Side-chain changes in a nanobody against a Pseudomonas DUF4178 protein

The target is a DUF4178 domain-containing protein from Pseudomonas, or possibly one domain of it. The site in question combines strands, short helical stretches and loops, with a mix of charged, polar and nonpolar side chains.

Target sequence: MNISRSEKGWPVIDRGDVPPVSGRLNGILKVQDEEAIPVTATGLYFYWIKDPPYFFLLVEDNRIEMELTLRGEELKEGEKYVIDMKNPSDVEATLLWKGSAGQSESDKVGELYVRFITPEGDFERIEGNFSFEYTEMGVGFERKVEFSCQNFSFKVPK

Starting nanobody: QVQLQESGGGLVQPGGSLRLSCAASGSISRLYKMGWYRQAPGKQREPVAISLSEDDAQYAEPVKGRFTISRDNAQNKVYLQMNSLKPEDTAVYYCWLPNVLQPGDSWGQGTQVTVSS

Here is the predicted structure of the unmutated complex.
Amino acid sequence: MNISRSEKGWPVIDRGDVPPVSGRLNGILKVQDEEAIPVTATGLYFYWIKDPPYFFLLVEDNRIEMELTLRGEELKEGEKYVIDMKNPSDVEATLLWKGSAGQSESDKVGELYVRFITPEGDFERIEGNFSFEYTEMGVGFERKVEFSCQNFSFKVPK
Amino acid sequence: QVQLQESGGGLVQPGGSLRLSCAASGSISRLYKMGWYRQAPGKQREPVAISLSEDDAQYAEPVKGRFTISRDNAQNKVYLQMNSLKPEDTAVYYCWLPNVLQPGDSWGQGTQVTVSS
Repeated sequence: MNISRSEKGWPVIDRGDVPPVSGRLNGILKVQDEEAIPVTATGLYFYWIKDPPYFFLLVEDNRIEMELTLRGEELKEGEKYVIDMKNPSDVEATLLWKGSAGQSESDKVGELYVRFITPEGDFERIEGNFSFEYTEMGVGFERKVEFSCQNFSFKVPK
Repeated sequence: QVQLQESGGGLVQPGGSLRLSCAASGSISRLYKMGWYRQAPGKQREPVAISLSEDDAQYAEPVKGRFTISRDNAQNKVYLQMNSLKPEDTAVYYCWLPNVLQPGDSWGQGTQVTVSS
């Protein structure tokens, strides 16, 4: 039996457990010196729990068969979070898309900024930006991958 | 959790053929990459064949022209056709699948391939 488990004790997420949310996320995916690939979310999914605190954001762009996740402990208005794999408080990022070619990857390193969390009736609107980079490695090659999102905005139930 | 189930290993004479299969189930991403690694006694696990997309694959140099990877995206399965087997191909073969829904890659239990005269 092969079981994937979170090294930080975070829950193992079933895809069916991550509810869809409404909103927008646009980004840029850049591989080494190649022409940048615009990303527009075709699906946004958000999940959180209070005890222990945990959030999981899943972003899809079906045009390039992309899945991107951010996961971490807590989101607070006005806060910046390190994206890395070094500390319990780090936000973890993952990324796969049609063009992913490597057999291994360095850790994804960057930053998430939660600019606003604004009440909207039975929802809260979360807005911010993030970026990260990593090295993708395969047989006979290494290449830098960068993802940046200058602005995201989506609504989550209170 | 992602679960990977391999089958198709066994004992075969040099020059023979085997076909490995792997099925993925559970909480998986869309199947963008799936493949095979192997580990011979006393060696580190190494990549054998990786399906990168519907039409694209990478192969380790010692297996090029002899092994062919294929996949069934609808059933989340990957296959490895191994022809012209050599004693050097003797190893435990592991199915591999990266997954964004869970930290770390997923690995099967492994299936033994033994090529012996």

All structures and binding outcomes here are computed, not measured. Numbering runs sequentially along each chain rather than by an antibody scheme. Changes are always to the binder, in its framework or its CDR loops, and each trial is compared with the current lead, the best design so far.

Trial 1 puts leucine in place of Pro98 and asparagine in place of Pro103, both in CDR3 of the starting design, which has no reliable pose to show their contacts. Does the variant match, exceed or fall short of its binding?

Prediction: It far exceeds it and becomes the current lead. Leu98 rests against target Leu96, and Asn103 hydrogen-bonds to target Arg71. Removing the prolines may free the loop to fit, though neither change can be credited alone.

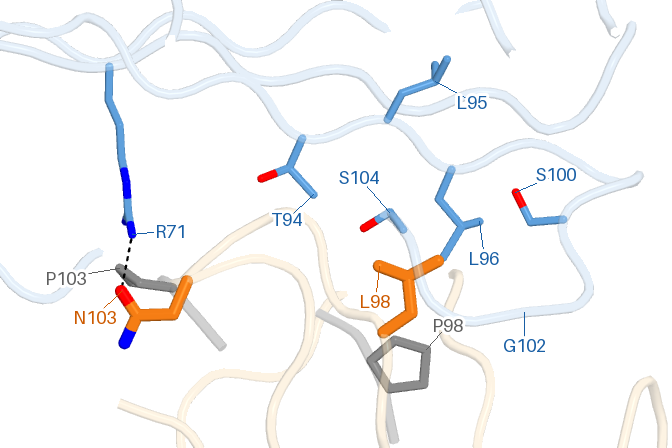
Leucine at 98 and asparagine at 103 near target Arg71 and Leu96, with old side chains gray, new ones orange and target residues blue. Throughout, dashed lines are the polar contacts of just the one model drawn; the text follows the consensus of the predictions, so the two can differ.

Trial 2 tries lysine in place of Ser29 and tyrosine in place of Leu31, in CDR1. Ser29 hydrogen-bonds to target Glu67, while Leu31 lies against target Glu65, Glu67 and Leu96. Keep, cut or indifferent?

Prediction: Cut; binding worsens. Lys29 finds no lasting partner. Tyr31 hydrogen-bonds to target Glu67 and still meets Leu96, but leaves Glu65, and the binder's Val100 loses its backbone bond to target Thr69. The larger residues may shift the fit.

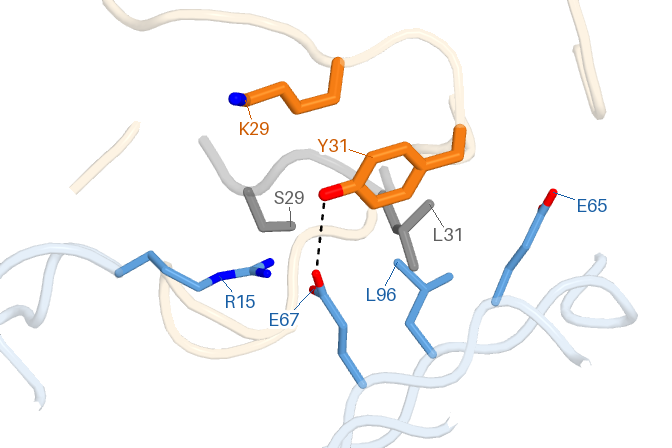
Lysine at 29 and tyrosine at 31 near target Glu65, Glu67 and Leu96, with the old binder laid onto the new pose.

Trial 3 uses asparagine in place of both Val100 and Asp105 in CDR3. Val100 contacts target Glu67, Thr69 and Thr94; Asp105 touches target Gln103 and hydrogen-bonds to Ser104. Would this hurt binding?

Prediction: Yes, badly. Asn100 hydrogen-bonds to target Glu67, Thr94, Leu95 and Leu96, but Asn105 keeps only the Gln103 contact. The new bonds may not repay the cost of burying an amide and releasing target Ser104.

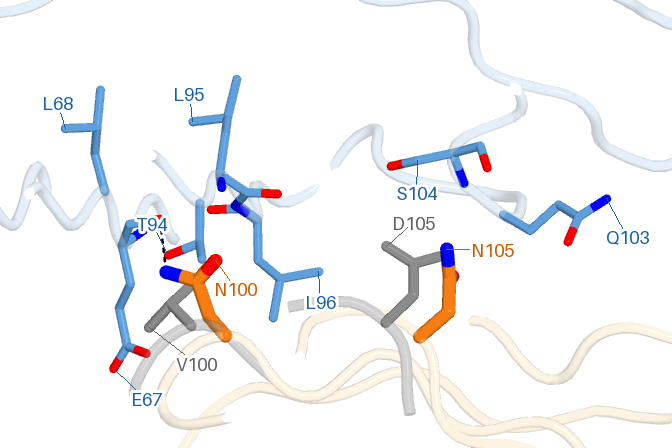
Asparagines at 100 and 105 beside target Glu67, Thr94, Gln103 and Ser104.

Trial 4 puts phenylalanine in place of Lys33, a CDR1 residue that lies against target Leu96 and Ser100 and hydrogen-bonds to the backbone of Lys98 and Ser100. Does this favour binding or disfavour it?

Prediction: It strongly disfavours it, leaving no dependable pose. A phenyl ring cannot donate hydrogen bonds to backbone carbonyls as lysine does, which likely explains the loss.

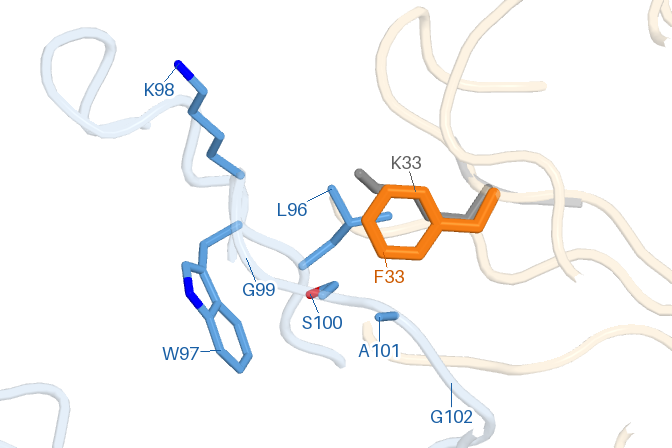
Phenylalanine at 33 near target Leu96, Lys98 and Ser100, laid onto the earlier design's pose.

Trial 5 has tyrosine in place of Trp96 and lysine in place of Val100. In CDR3, Trp96 covers target Gly102 and Gln103, and Val100 meets target Glu67, Thr69 and Thr94. Is the pair an improvement or a liability?

Prediction: A serious liability, with no trustworthy pose. The smaller ring may cover the target loop less well, or lysine may be too long for its space, despite the acidic neighbour.

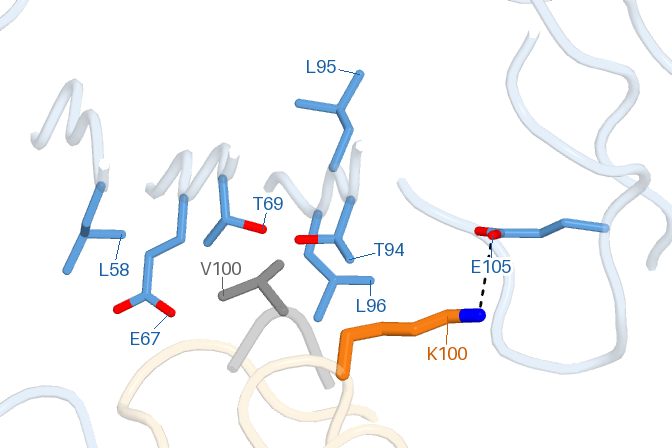
Lysine at 100 among target Glu67, Thr69 and Thr94.

Trial 6 brings isoleucine in place of Leu52 (CDR2), which touches target Ala101, and proline in place of Leu101 (CDR3), which rests on target Arg15 and Phe56 and bonds through its backbone to Arg71. Does binding hold, rise or fall?

Prediction: It falls. Ile52 keeps its contact and Pro101 keeps the backbone bond, but the packing on target Arg15 and Phe56 disappears, as does that of binder Lys33 on target Ser100. Proline's shorter reach is a plausible cause.

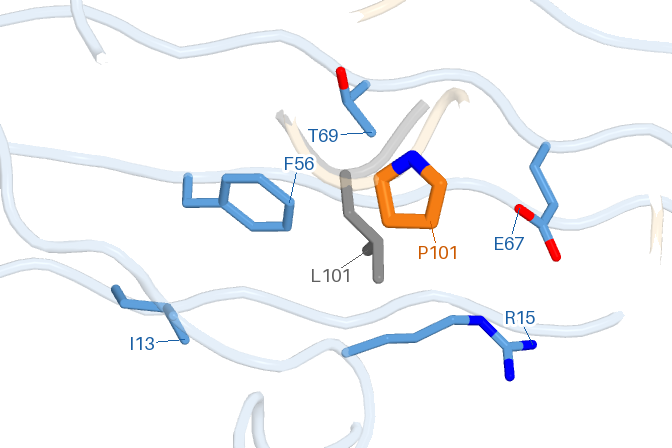
Proline at 101 near target Arg15 and Phe56.

Trial 7 sets leucine in place of Ile50 and phenylalanine in place of Leu52. Both CDR2 residues touch target Ala101, and Ile50 also meets target Val139. Should these be kept or cut, or do they make no difference?

Prediction: Cut; binding is much worse. Leu50 shifts to target Gln103, and Phe52 only grazes target Lys98. Binder Lys33 loses its bond to that lysine's backbone, and binder Gln58 leaves target Val139. Shape seems to matter here beyond simple hydrophobicity.

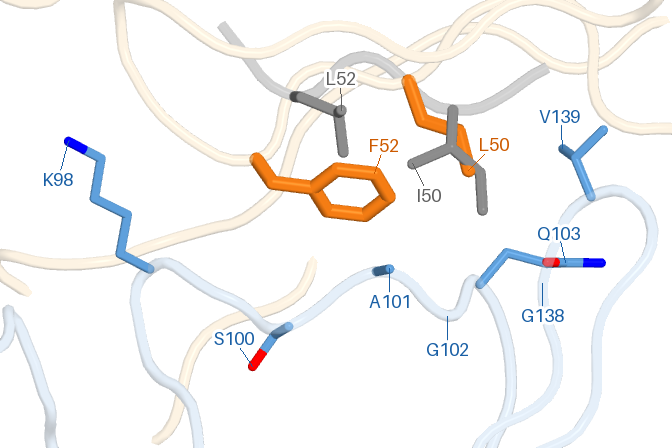
Leucine at 50 and phenylalanine at 52 around target Lys98, Ala101, Gln103 and Val139.

Trial 8 tests histidine in place of Lys33, which bonds to the target backbone at Lys98 and Ser100, and asparagine in place of Gln102, which brushes target Val12 and Arg71 from CDR3. Would binding suffer?

Prediction: Yes, severely, and no reliable pose emerges. Histidine is shorter than lysine and mostly uncharged, so it may miss those carbonyls, although Asn102 could share the blame.

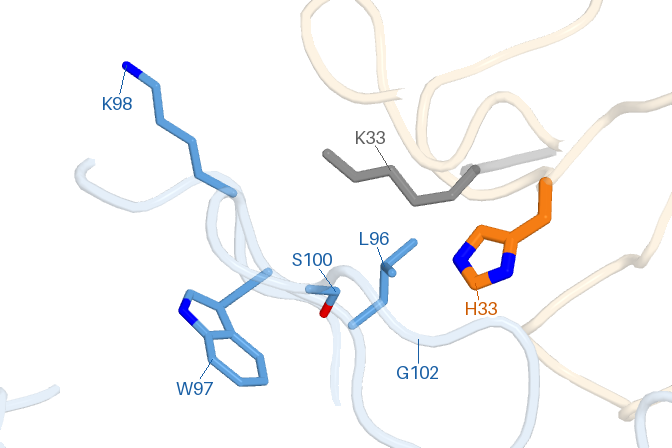
Histidine at 33 beside target Leu96, Lys98 and Ser100.

Trial 9 puts histidine in place of Arg30 and tyrosine in place of Asp105. From CDR1, Arg30 only skims target Glu60, Asn62 and Glu67, whereas Asp105 hydrogen-bonds to target Ser104. Is binding favoured or disfavoured?

Prediction: Heavily disfavoured, with the pose left uncertain. Tyrosine probably cannot reproduce the bonds of a compact carboxylate, but the histidine's share is unknown.

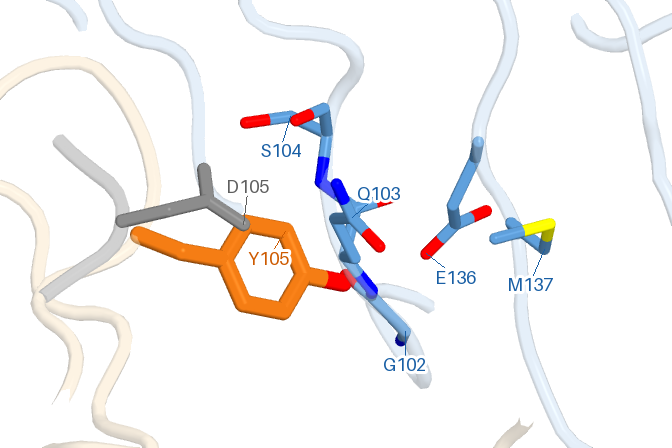
Tyrosine at 105 near target Gln103 and Ser104, laid onto the earlier design's pose.

Trial 10 introduces threonine in place of Ser29, which hydrogen-bonds to target Glu67, and alanine in place of Gly104, a CDR3 residue in faint contact with target Thr94. Do these improve binding, or are they a liability?

Prediction: A major liability; the model settles on no clear pose. Each adds just a methyl group, and the contacts do not explain so large a drop. CDR3 might need glycine's backbone freedom.

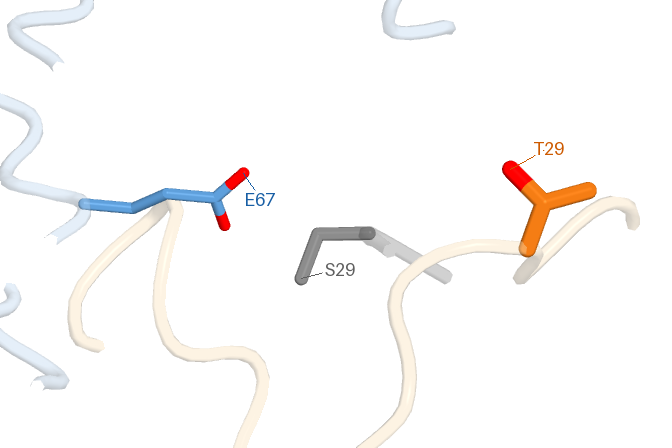
Threonine at 29 near target Glu67, laid onto the earlier design's pose.

Trial 11 uses arginine in place of Lys33 and proline in place of Leu98. Both old residues lie against target Leu96, and Lys33 bonds to the target backbone at Lys98 and Ser100. Does the variant equal, beat or trail the current lead?

Prediction: It trails far behind. Arg33 bonds to the target backbone at Trp97 and Lys98 instead, and Pro98 has no stable contact. Neither covers target Leu96, a loss that preserving the positive charge apparently cannot offset.

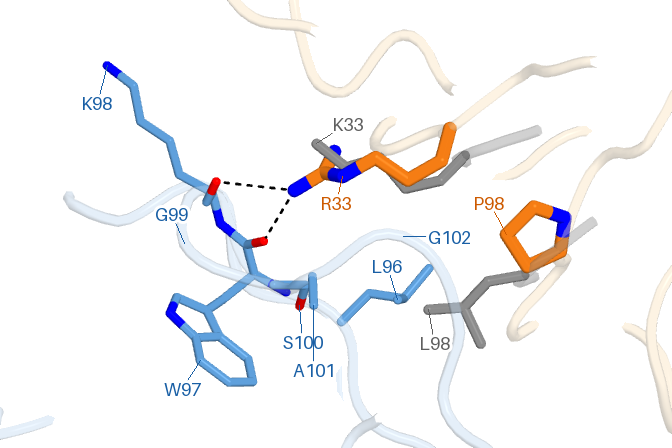
Arginine at 33 and proline at 98 near target Leu96, Trp97 and Lys98.

Trial 12 has aspartate in place of Tyr59, which grazes target Val139 from CDR2, and serine in place of Leu101, which rests on target Arg15 and Phe56. What is the call: keep, cut or indifferent?

Prediction: Cut; binding drops sharply. Asp59 still grazes target Val139, while Ser101 only brushes target Ile13 and Arg71, and binder Val100 loses its bond to target Thr69. As with proline, lost nonpolar reach at 101 is a likely contributor.

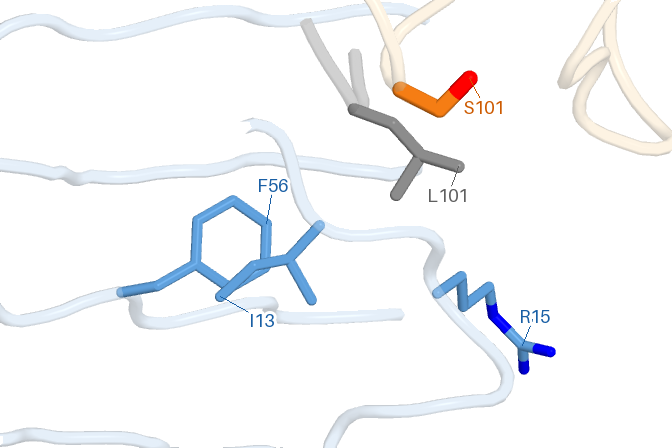
Serine at 101 near target Ile13, Arg15 and Phe56.

Trial 13 tries phenylalanine in place of Leu31, which meets target Glu65, Glu67 and Leu96, and valine in place of Ile50, which meets target Ala101 and Val139. Would this weaken binding?

Prediction: Yes, greatly. Phe31 trades target Leu96 for Met66, and Val50 moves to target Gln103. Binder Lys33 gains a salt bridge to target Glu136 but loses its bond to Lys98. The interface appears to rearrange at the expense of its nonpolar contacts.

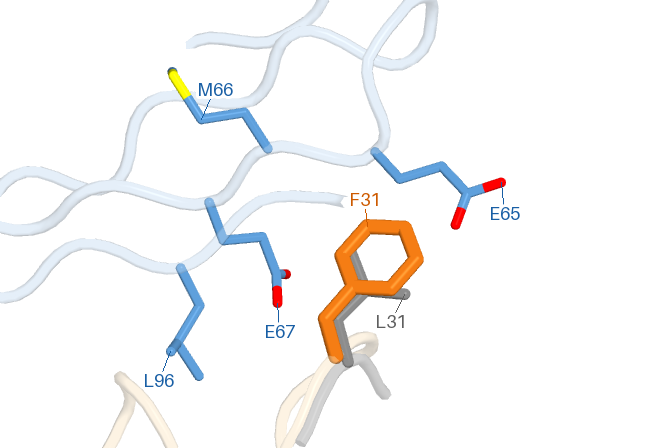
Phenylalanine at 31 among target Glu65, Met66, Glu67 and Leu96.

Trial 14 puts glycine in place of Arg30, which makes only glancing contact with target Glu60, Asn62 and Glu67. Does this work for binding or against it?

Prediction: For it, and this variant becomes the current lead. Gly30 hardly touches the target, but binder Ser29 switches from target Glu67 to Arg15, and the backbone of binder Leu31 now bonds to Glu67. Although binder Val100 loses its bond to target Thr69, a more flexible CDR1 seems to settle better.

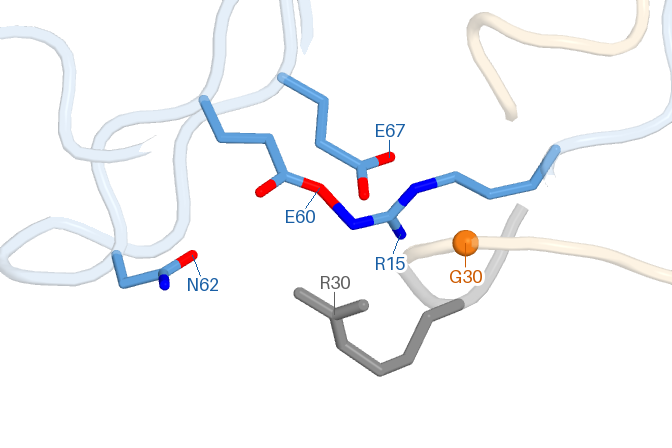
Glycine at 30 near target Arg15, Glu60, Asn62 and Glu67.

Trial 15 brings aspartate in place of Ser29, now against target Arg15 and bonded to its backbone, and glycine in place of Leu52, which touches target Ala101. Improvement or liability?

Prediction: A large liability. Asp29 preserves serine's contacts, whereas Gly52 has no steady partner. Uncovering target Ala101 is the more evident cost, though an effect of the added charge cannot be excluded.

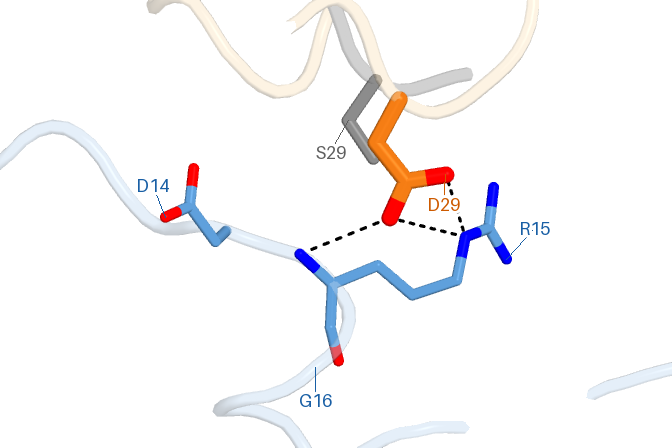
Aspartate at 29 beside target Asp14, Arg15 and Gly16.

Trial 16 sets tyrosine in place of Leu31 and phenylalanine in place of Leu98. Both leucines contact target Leu96, and Leu31 also meets target Glu65 and Glu67. Does the variant retain, surpass or fall short of the current lead's binding?

Prediction: It falls far short. Tyr31 hydrogen-bonds to target Asn62 but leaves Leu96, while Phe98 spreads over target Thr94, Leu96 and Gly102. In the framework, Tyr37 loses its bonds to the target backbone at Gln103 and Met137, suggesting that the rings displace the binder.

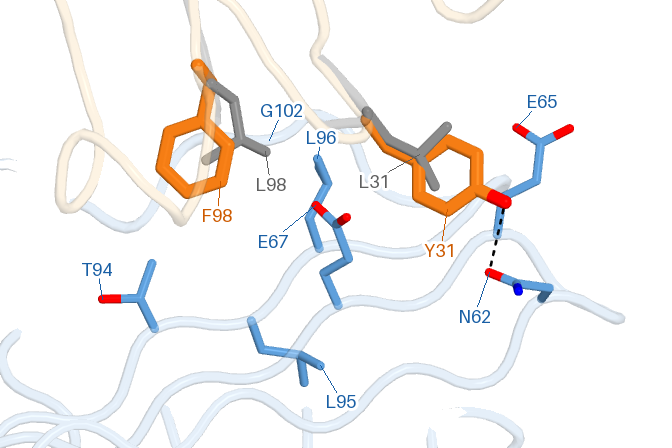
Tyrosine at 31 and phenylalanine at 98 near target Asn62, Thr94, Leu96 and Gly102.

Trial 17 tests asparagine in place of Leu98, which rests on target Leu96, and proline in place of Val100, which now contacts target Glu67, Thr69 and Thr94 through Leu96, with a backbone bond to Arg71. Keep them, cut them, or no matter?

Prediction: Cut; binding is far poorer, with no credible pose. Asparagine is a poor partner for a leucine, and proline restricts the backbone, so either could unseat CDR3.

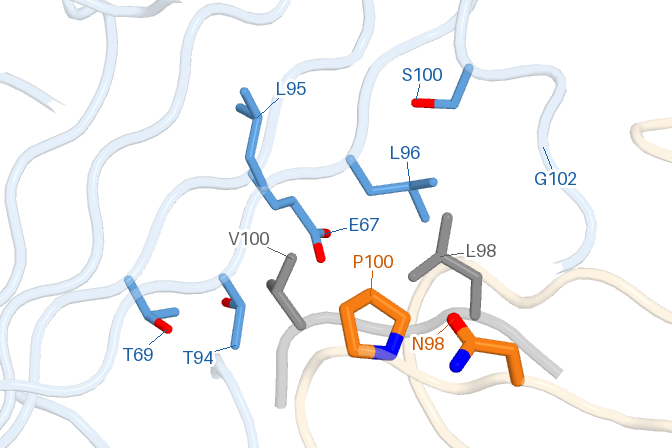
Asparagine at 98 and proline at 100 near target Glu67, Thr94 and Leu96.

Trial 18 puts aspartate in place of Ser27, a CDR1 residue with no regular target contact, and alanine in place of Val100, which sits between target Glu67, Thr69 and Thr94 through Leu96. Would this harm binding?

Prediction: No, it should help, and the variant becomes the current lead. Asp27 also stays clear of the target. Ala100 touches target Glu67 and bonds through its backbone to Thr94. Framework Pro47 gains contact with target Met137, while binder Leu101 leaves target Phe56. A smaller residue may seat CDR3 better, but aspartate's charge could also contribute.

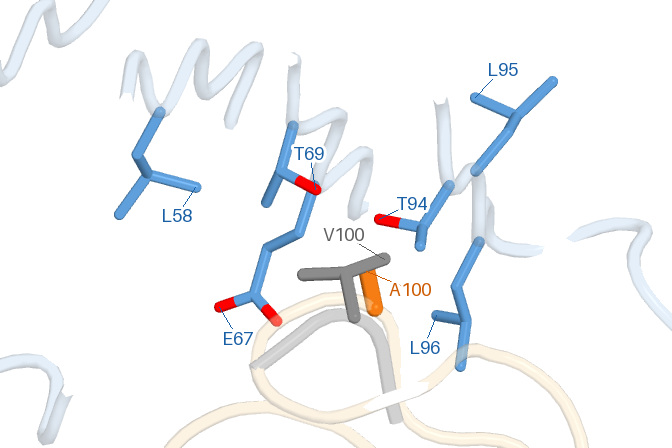
Alanine at 100 among target Glu67, Thr69 and Thr94.

That variant is the best overall, carrying Asp27, Gly30, Leu98, Ala100 and Asn103. Its interface is modelled with confidence, and its predicted binding is far better than the starting design's.

Final nanobody: QVQLQESGGGLVQPGGSLRLSCAASGDISGLYKMGWYRQAPGKQREPVAISLSEDDAQYAEPVKGRFTISRDNAQNKVYLQMNSLKPEDTAVYYCWLLNALQNGDSWGQGTQVTVSS

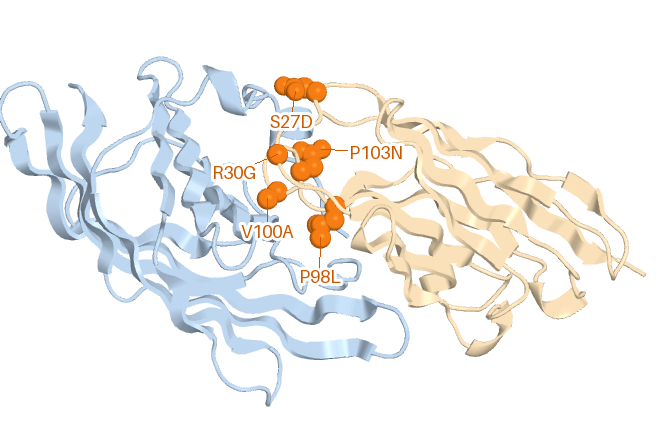
The final complex, with the target pale blue, the binder pale orange and side chains that differ from the start as orange spheres.

The predictions favour a binder with leucines at 31 and 98 against target Leu96, and lysine at 33 reaching the target backbone at Lys98 and Ser100. Aliphatic Ile50 and Leu52 cover target Ala101, Trp96 covers target Gly102 and Gln103, and Asp105 hydrogen-bonds to target Ser104. Position 100 suits a small nonpolar residue, and 101 a leucine that reaches target Arg15, Leu58 and Glu67. The binder's backbone at 101 and 102 bonds to target Arg71, while its Tyr37, Pro47, Gln58 and Trp107 extend the interface across target Gln103 and Met137 through Val139.

The predictions also favour glycine over arginine at binder position 30. They argue against aromatic rings at 31, 33, 52 and 98, prolines at 98, 100 and 101, larger polar residues at 100, and replacing Asp105. Only the changes to phenylalanine at 33 and glycine at 30 are tested alone, so the other preferences are inferences from paired changes.